# Fitting an antibody to a charged, aromatic face of SdhE

A helical surface that mixes lysine and arginine with exposed tyrosines poses an awkward chemical problem. A binder has to cover the rings without leaving their hydroxyls, or the neighbouring charges, short of partners. This was the task for an antibody Fv directed at the FAD assembly factor SdhE from Alphaproteobacteria. All structures and binding effects described here came from computation, not measurement.

Target sequence: MSFNSLKKTIKYRVSYSGTKETDILYKRYFINQLDKFNQKDLEDIESLLNQFSDNEIYNFLTSKVIIPLEFKRIFNKILNEK

Starting design: VH: EVKLVESGGGLVKPGGSLKLSCAASGFTSSSSAASWVRQTPEKRLEWVATIFLDDGSIYSLDSVKGRFTFFRDNARNTLYLQMSSLRSEDTAMYFCSRRVSGEVTEYWGQGTLVTVSS VL: DVLMTQTPLSLPVGLGDQASISCRSSQSPKSSLLKNMLEWYLQKPGQSPKLLIYKASNRLSGVPDRFSGSGSGTDFTLKISRVEAEDLGVYYCFQPGEDPDTFGGGTKLEIK

This is the structural model for those sequences.
Amino acid sequence: MSFNSLKKTIKYRVSYSGTKETDILYKRYFINQLDKFNQKDLEDIESLLNQFSDNEIYNFLTSKVIIPLEFKRIFNKILNEK
Amino acid sequence: EVKLVESGGGLVKPGGSLKLSCAASGFTSSSSAASWVRQTPEKRLEWVATIFLDDGSIYSLDSVKGRFTFFRDNARNTLYLQMSSLRSEDTAMYFCSRRVSGEVTEYWGQGTLVTVSS
Amino acid sequence: DVLMTQTPLSLPVGLGDQASISCRSSQSPKSSLLKNMLEWYLQKPGQSPKLLIYKASNRLSGVPDRFSGSGSGTDFTLKISRVEAEDLGVYYCFQPGEDPDTFGGGTKLEIK
Repeated sequence: MSFNSLKKTIKYRVSYSGTKETDILYKRYFINQLDKFNQKDLEDIESLLNQFSDNEIYNFLTSKVIIPLEFKRIFNKILNEK
Repeated sequence: EVKLVESGGGLVKPGGSLKLSCAASGFTSSSSAASWVRQTPEKRLEWVATIFLDDGSIYSLDSVKGRFTFFRDNARNTLYLQMSSLRSEDTAMYFCSRRVSGEVTEYWGQGTLVTVSS
Repeated sequence: DVLMTQTPLSLPVGLGDQASISCRSSQSPKSSLLKNMLEWYLQKPGQSPKLLIYKASNRLSGVPDRFSGSGSGTDFTLKISRVEAEDLGVYYCFQPGEDPDTFGGGTKLEIK
């Protein structure tokens, strides 16, 4: 899947969480940061969005649940907004 | 009250141009995306474009690239569709729609009719 | 491009009957994120389309629970239990994630 096609797919996926709180975090951490992510980063984001529910990802983003080791690299990049 | 109003449709000859507007009012939250969808005389719906309002990216049909330009006026809360090199197959009712952040509701305008005929 | 094929094209029903509308995509999603990225719209006569179902099975607020969506991958179904007069119109499926976004051809729900 091309770089731009994967960006579009991720944007649609994160636009329909069903709660305002989750959508605010998805805008902040995914949508607003899409330009800093390379192809590998987008593939890792695709994997995490596929493996976890919106509620689980919310708990990871708010530090309520420990981030699984295999996703630590991409979550560190997501949470570092610089 | 949330409202979208399309305008600018009309009758044009092939090769002509039209500028459509989608004026938004009553929105209290920022919009995440806006789309243009057209409905042919045969009642088929065709997606034309989506504008992701957070980053300004635009995705559109290949068949309209180079002929249709999408832009926005944030001060007027209005999206524009500049159409050029119009063809008979562009004849349709043109709708705009919006999704707002944090909502699962989608808002649509009433449509504006574009007729391309000799 | 993903072709969305709806069946039937016309569905005459009696009031109170169950209706079932099928939507099939021409190819499997290129991303697993798109396996349930399917929407259902209703367009009543003289009106703009109105979103009923998102992500294959989630009803929007205000959509009656007699509407249910199901499916994943390439095969999707909209069911209406106990059809009412307000349900009449044309139903469209829509896939918004695979570029270009595409609608199905429509299914007209009408009184027999």

Binder residues carry H: or L: for the heavy or light chain, and target residues have no prefix. Numbering is sequential along each chain and follows no antibody scheme.

## Candidate 1: L:Pro96→Met and L:Asp99→Glu

In CDR-L3, L:Pro96 rested against Tyr12, and L:Asp99 formed a salt bridge with Lys8. Following these substitutions, the binder was predicted to bind less tightly, so the starting design stayed. Both new residues kept the old partners, while L:Met37 moved from Arg13 to Tyr12. These contacts did not clearly explain the loss.

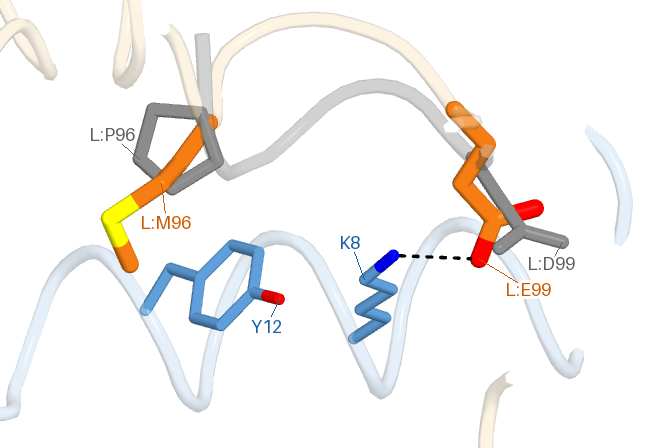
L:Pro96→Met and L:Asp99→Glu beside Lys8 and Tyr12, with old side chains gray, new ones orange and target residues blue. Only one of the repeated predictions is pictured each time, with dashes for its possible hydrogen bonds; a bond that most other predictions lack is treated as absent in the text.

## Candidate 2: L:Leu33→Glu and L:Glu39→Arg

In CDR-L1, L:Leu33 nestled among Thr9, Arg13, Glu46, Leu49 and Asn50, whereas L:Glu39 had no steady target contact. Predicted affinity turned out far lower, and the pair was discarded. The antibody adopted a different pose, with L:Glu33 against Glu56, Asn59, Phe60 and Val65, and L:Arg39 paired with Glu70. A carboxylate probably suited the leucine's niche beside Glu46 poorly, although the charge reversal could also have contributed.

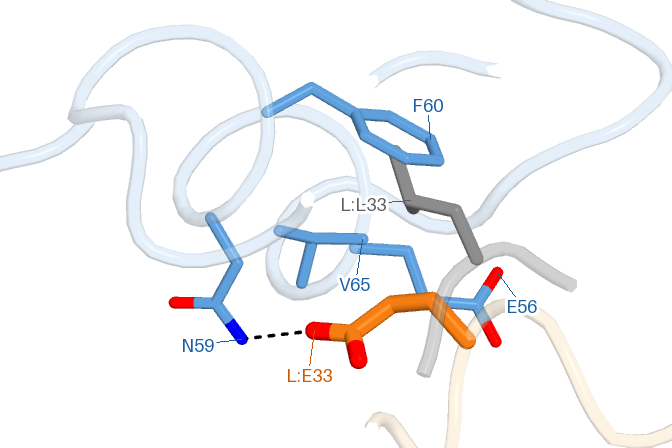
L:Leu33→Glu near Glu56, Asn59, Phe60 and Val65, with the old binder laid onto the new pose.

## Candidate 3: H:Asp55→Val and L:Leu34→Val

H:Asp55 in CDR-H2 made a salt bridge with Lys11, and L:Leu34 in CDR-L1 leaned on Thr9. When both valines were introduced, modelled binding weakened, and neither was kept. H:Val55 touched Ile31 and L:Val34 still reached Thr9. Lys11 paired with H:Asp54 instead but lost its hydrogen bond from H:Ser57, so the new nonpolar contact may have been poor compensation for a disturbed polar network.

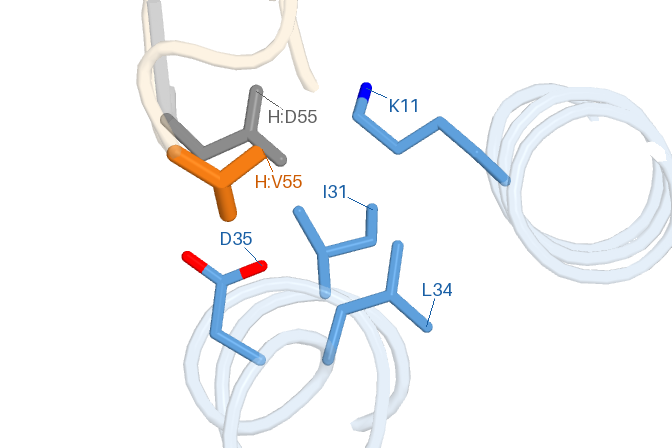
H:Asp55→Val with the target's Lys11, Ile31, Leu34 and Asp35.

## Candidate 4: L:Ser32→Thr and L:Gly97→Asp

L:Ser32 in CDR-L1 hydrogen-bonded to Asn50, while L:Gly97 in CDR-L3 grazed Lys8, Thr9 and Tyr12. The resulting binder was expected to hold the target less tightly than the starting design and was dropped. L:Thr32 only brushed Asn50, and L:Asp97 found no steady partner. Either the lost hydrogen bond or a side chain at the glycine position could have been responsible.

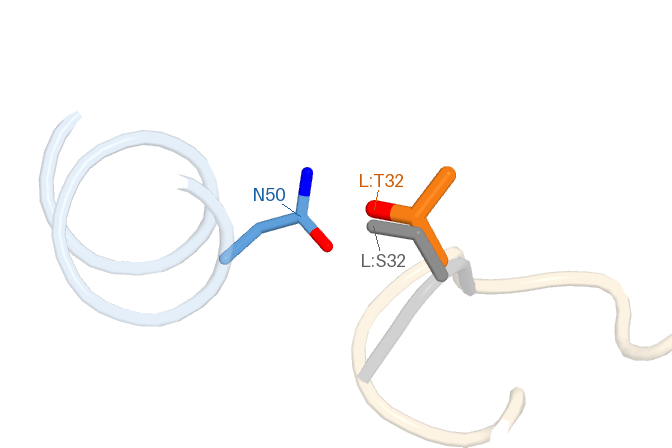
L:Ser32→Thr beside Asn50.

## Candidate 5: H:Ala33→Phe and H:Val104→Ile

Neither H:Ala33 in CDR-H1 nor H:Val104 in CDR-H3 consistently reached the target. Computed affinity came out higher, making this the best design so far. H:Phe33 lay against Tyr12 and Ser15, and H:Ile104 against Tyr16. The larger hydrophobic side chains probably filled space around the tyrosines, though their separate contributions were unknown.

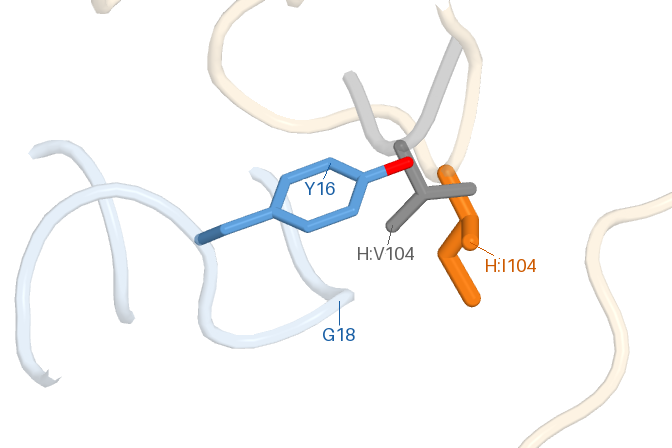
H:Val104→Ile beside Tyr16 and Gly18.

## Candidate 6: H:Ser57→Asp and L:Gly97→Ala

H:Ser57 in CDR-H2 hydrogen-bonded to Lys11, and the backbone of L:Gly97 now bonded to Thr9. Introducing this pair weakened predicted binding, and it was set aside. H:Asp57 gained salt bridges with Lys7 and Lys11, but L:Ala97 lost the backbone bond. Exposed salt bridges often yield little because water competes for the charges, and these may not have offset a disturbance of CDR-L3.

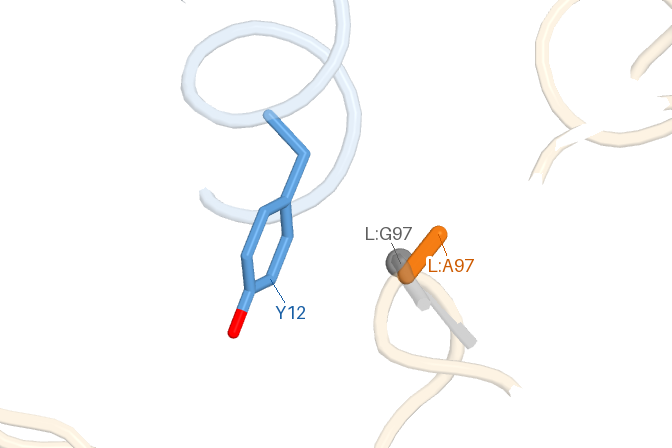
L:Gly97→Ala beside Tyr12.

## Candidate 7: H:Asp54→Glu and L:Ser32→Pro

H:Asp54 in CDR-H2 formed a salt bridge with Lys27 and touched Ile31, while L:Ser32 by now only skimmed Glu46 and Asn50. With these substitutions the binder was predicted to bind more tightly, and both were carried forward. H:Glu54 lay along Lys27, Ile31 and Asn32, exchanging the salt bridge for a hydrogen bond to Asn32. Lys27 gained hydrogen bonds from H:Ser30 and H:Ser101, and L:Pro32 settled against Asn50. Glutamate's reach, proline's rigidity or both may have helped.

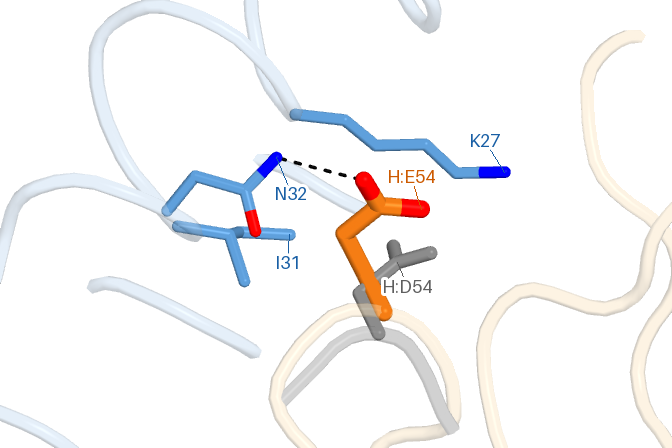
H:Asp54→Glu with Lys27, Ile31 and Asn32.

## Candidate 8: L:Pro32→Asn and L:Asp99→Tyr

L:Pro32 sat against Asn50, and L:Asp99 lay along Lys8 and paired with its charge. Modelled affinity proved far lower, so both residues were restored. L:Asn32 still touched Asn50, but L:Tyr99 made no lasting contact. Hydrogen bonds from H:Arg99 and L:Glu39 also switched from Tyr16 to Tyr12. Removing an acid near Lys8 and loosening CDR-L1 were both plausible costs.

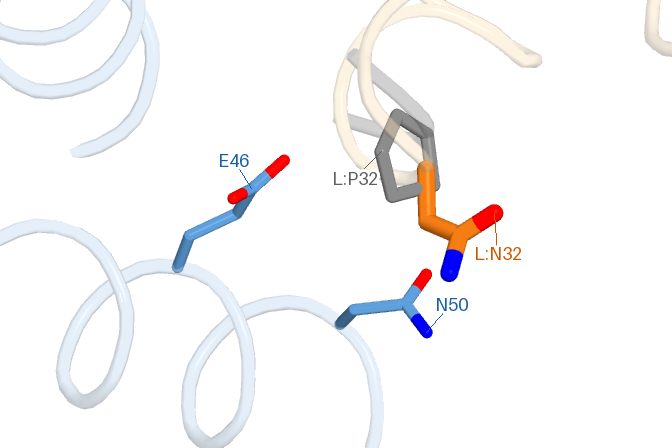
L:Pro32→Asn near Glu46 and Asn50.

## Candidate 9: H:Glu54→Ser and H:Gly102→Gln

H:Glu54 spanned Lys27, Ile31 and Asn32, while H:Gly102 in CDR-H3 lightly touched Gly18, Thr19, Lys20 and Asp23. The substitutions left computed binding essentially unchanged and were not adopted. H:Ser54 retained the Lys27 contact and the Asn32 hydrogen bond, and H:Gln102 reached Lys20. Glutamate's length therefore seemed dispensable, unless the glutamine masked a loss.

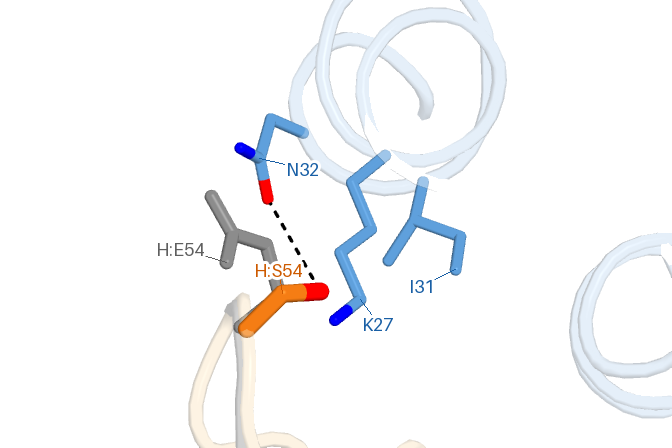
H:Glu54→Ser with Lys27, Ile31 and Asn32.

## Candidate 10: H:Phe52→Val and L:Ser31→Lys

H:Phe52 in CDR-H2 covered Lys11 and Tyr12, and L:Ser31 in CDR-L1 touched Met1 and hydrogen-bonded to Glu46. This binder was predicted to bind far less tightly and was rejected. The pose shifted, leaving H:Val52 with only glancing contacts and drawing H:Glu54 away from Lys27 and Asn32. L:Lys31 bonded to Thr9 but sat near the like charge of Lys8. Lost aromatic packing and added repulsion probably shared the blame.

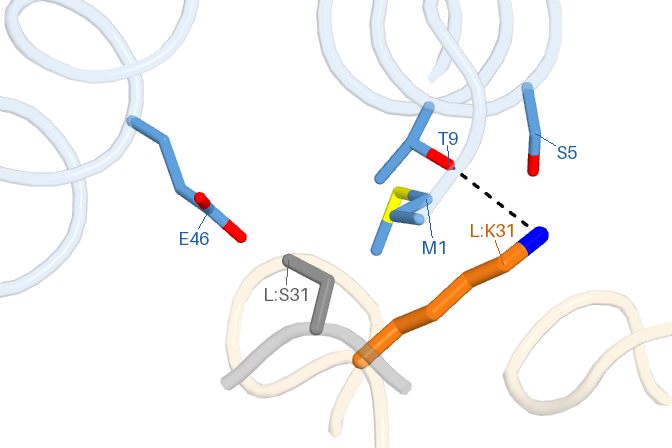
L:Ser31→Lys among Met1, Ser5, Thr9 and Glu46.

## Candidate 11: H:Gly102→His and L:Gly97→Trp

H:Gly102 skirted the stretch from Gly18 to Asp23, and L:Gly97 made its backbone bond to Thr9. Predicted affinity turned out lower, and both glycines stayed. H:His102 fitted against Gly18, Thr19 and Lys20, with a backbone bond to Asp23. However, L:Trp97 scarcely touched Thr9, and the hydrogen bonds from L:Asp101 to Tyr12 and H:Ser101 to Lys27 disappeared. The added bulk may have displaced better interactions than it supplied.

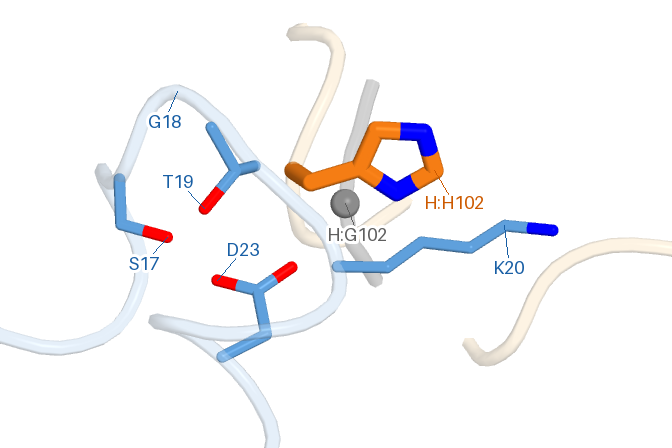
H:Gly102→His beside Ser17, Gly18, Thr19, Lys20 and Asp23.

## Candidate 12: L:Met37→Phe and L:Leu60→Ile

L:Met37 in CDR-L1 lay against Arg13 and Tyr16, whereas L:Leu60 in CDR-L2 had no steady target contact. When the pair was introduced, modelled binding remained about the same, and the best design so far stood. L:Phe37 kept both partners and added Tyr12, while L:Ile60 remained unengaged. The site apparently accommodated a ring without clear benefit.

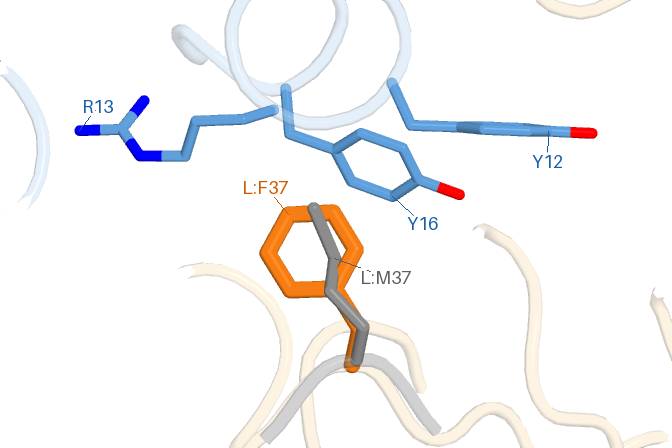
L:Met37→Phe with Tyr12, Arg13 and Tyr16.

## Candidate 13: L:Gly97→Trp and L:Asp101→Tyr

In CDR-L3, L:Gly97 bonded to Thr9, and L:Asp101 both paired with Lys8 and hydrogen-bonded to Tyr12. Following these substitutions, the binder was expected to bind far less tightly and was abandoned. No reliable pose emerged, so there were no new contacts to interpret. The same tryptophan had accompanied a smaller loss in candidate 11, which suggested, without isolating it, a role for the aspartate's double contact.

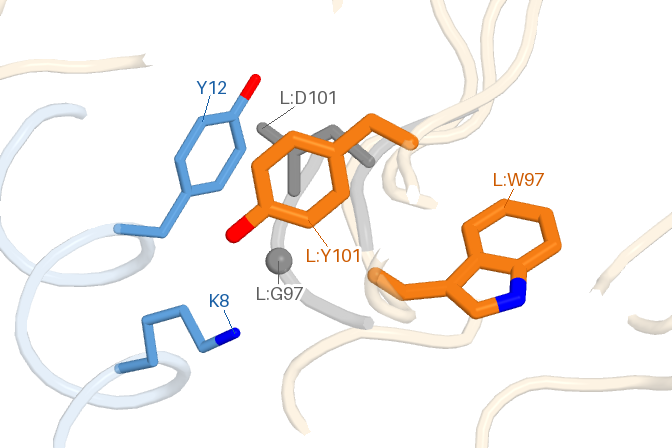
L:Gly97→Trp and L:Asp101→Tyr with Lys8 and Tyr12.

## Candidate 14: L:Pro96→Met and L:Pro100→Gln

Of these two CDR-L3 prolines, L:Pro96 rested on Tyr12 and L:Pro100 grazed Lys8. Computed affinity came out higher, and both substitutions were kept. L:Met96 spanned Tyr12 and Tyr16, while L:Gln100 still hardly met Lys8. L:Asp99 lost its salt bridge, but the L:Gly97 backbone bonded to Lys8 and L:Glu98 reached Met1. Since the same methionine had featured in a predicted loss in candidate 1, context probably mattered: the companion substitution, the changes accumulated since, or both.

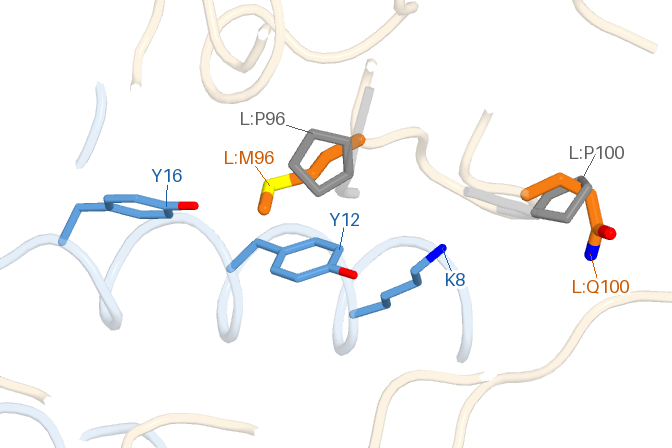
L:Pro96→Met and L:Pro100→Gln with Lys8, Tyr12 and Tyr16.

## Candidate 15: H:Arg99→Ile and L:Glu98→Gln

H:Arg99 in CDR-H3 hydrogen-bonded to Tyr16, and L:Glu98 in CDR-L3 touched Met1. Introducing the pair left predicted binding essentially unchanged, so it was not retained. H:Ile99 lay against Tyr16, as did H:Phe33, while L:Gln98 lost contact with the target. Nonpolar packing may have stood in for the hydrogen bond.

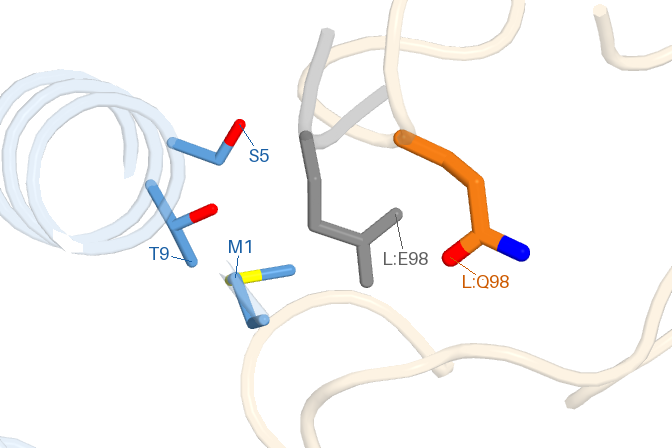
L:Glu98→Gln near Met1, Ser5 and Thr9.

## The final design and what the predictions favored

Candidate 14 was the best overall, with far better predicted binding than the start and a confidently modelled interface. It carried H:Ala33→Phe, H:Asp54→Glu, H:Val104→Ile, L:Ser32→Pro, L:Pro96→Met and L:Pro100→Gln.

Final design: VH: EVKLVESGGGLVKPGGSLKLSCAASGFTSSSSFASWVRQTPEKRLEWVATIFLEDGSIYSLDSVKGRFTFFRDNARNTLYLQMSSLRSEDTAMYFCSRRVSGEITEYWGQGTLVTVSS VL: DVLMTQTPLSLPVGLGDQASISCRSSQSPKSPLLKNMLEWYLQKPGQSPKLLIYKASNRLSGVPDRFSGSGSGTDFTLKISRVEAEDLGVYYCFQMGEDQDTFGGGTKLEIK

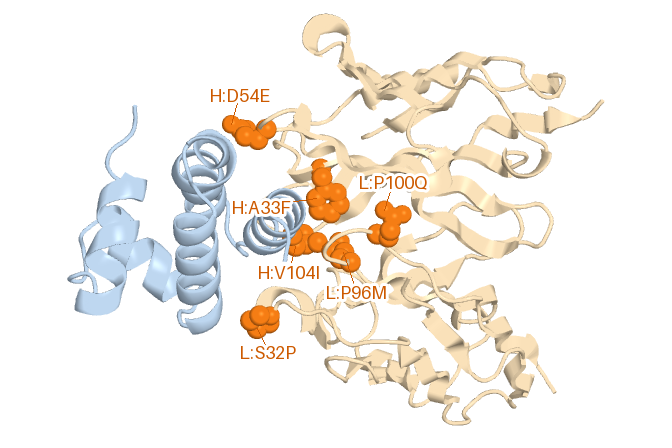
The whole final complex, with the target pale blue, the binder pale orange and side chains that differ from the start as orange spheres.

The predictions favored hydrophobic cover for the two tyrosines. H:Phe33 and H:Phe52 lay on Tyr12, H:Ile104, L:Met37 and L:Tyr54 lay on Tyr16, and L:Met96 spanned both. To one side, nonpolar L:Leu33 filled the niche by Thr9 and Leu49, with L:Pro32 against Asn50.

Around this core, they favored acidic or hydrogen-bonding partners for the lysines: L:Asp101 for Lys8, H:Asp55 and H:Ser57 for Lys11, and H:Ser30 and H:Ser101 for Lys27. Glutamate or serine at H:54 could bond to Asn32, and H:99 and L:37 appeared to tolerate hydrophobic replacements. Glycine seemed preferable at L:97, since every candidate that replaced it fared worse.

Because substitutions always came in pairs, each single-position preference remained an inference. With that caveat, the predictions favored avoiding charge at L:33, a small side chain at H:52, added positive charge near Lys8, and nonpolar or aromatic replacements for the aspartates at H:55, L:99 and L:101.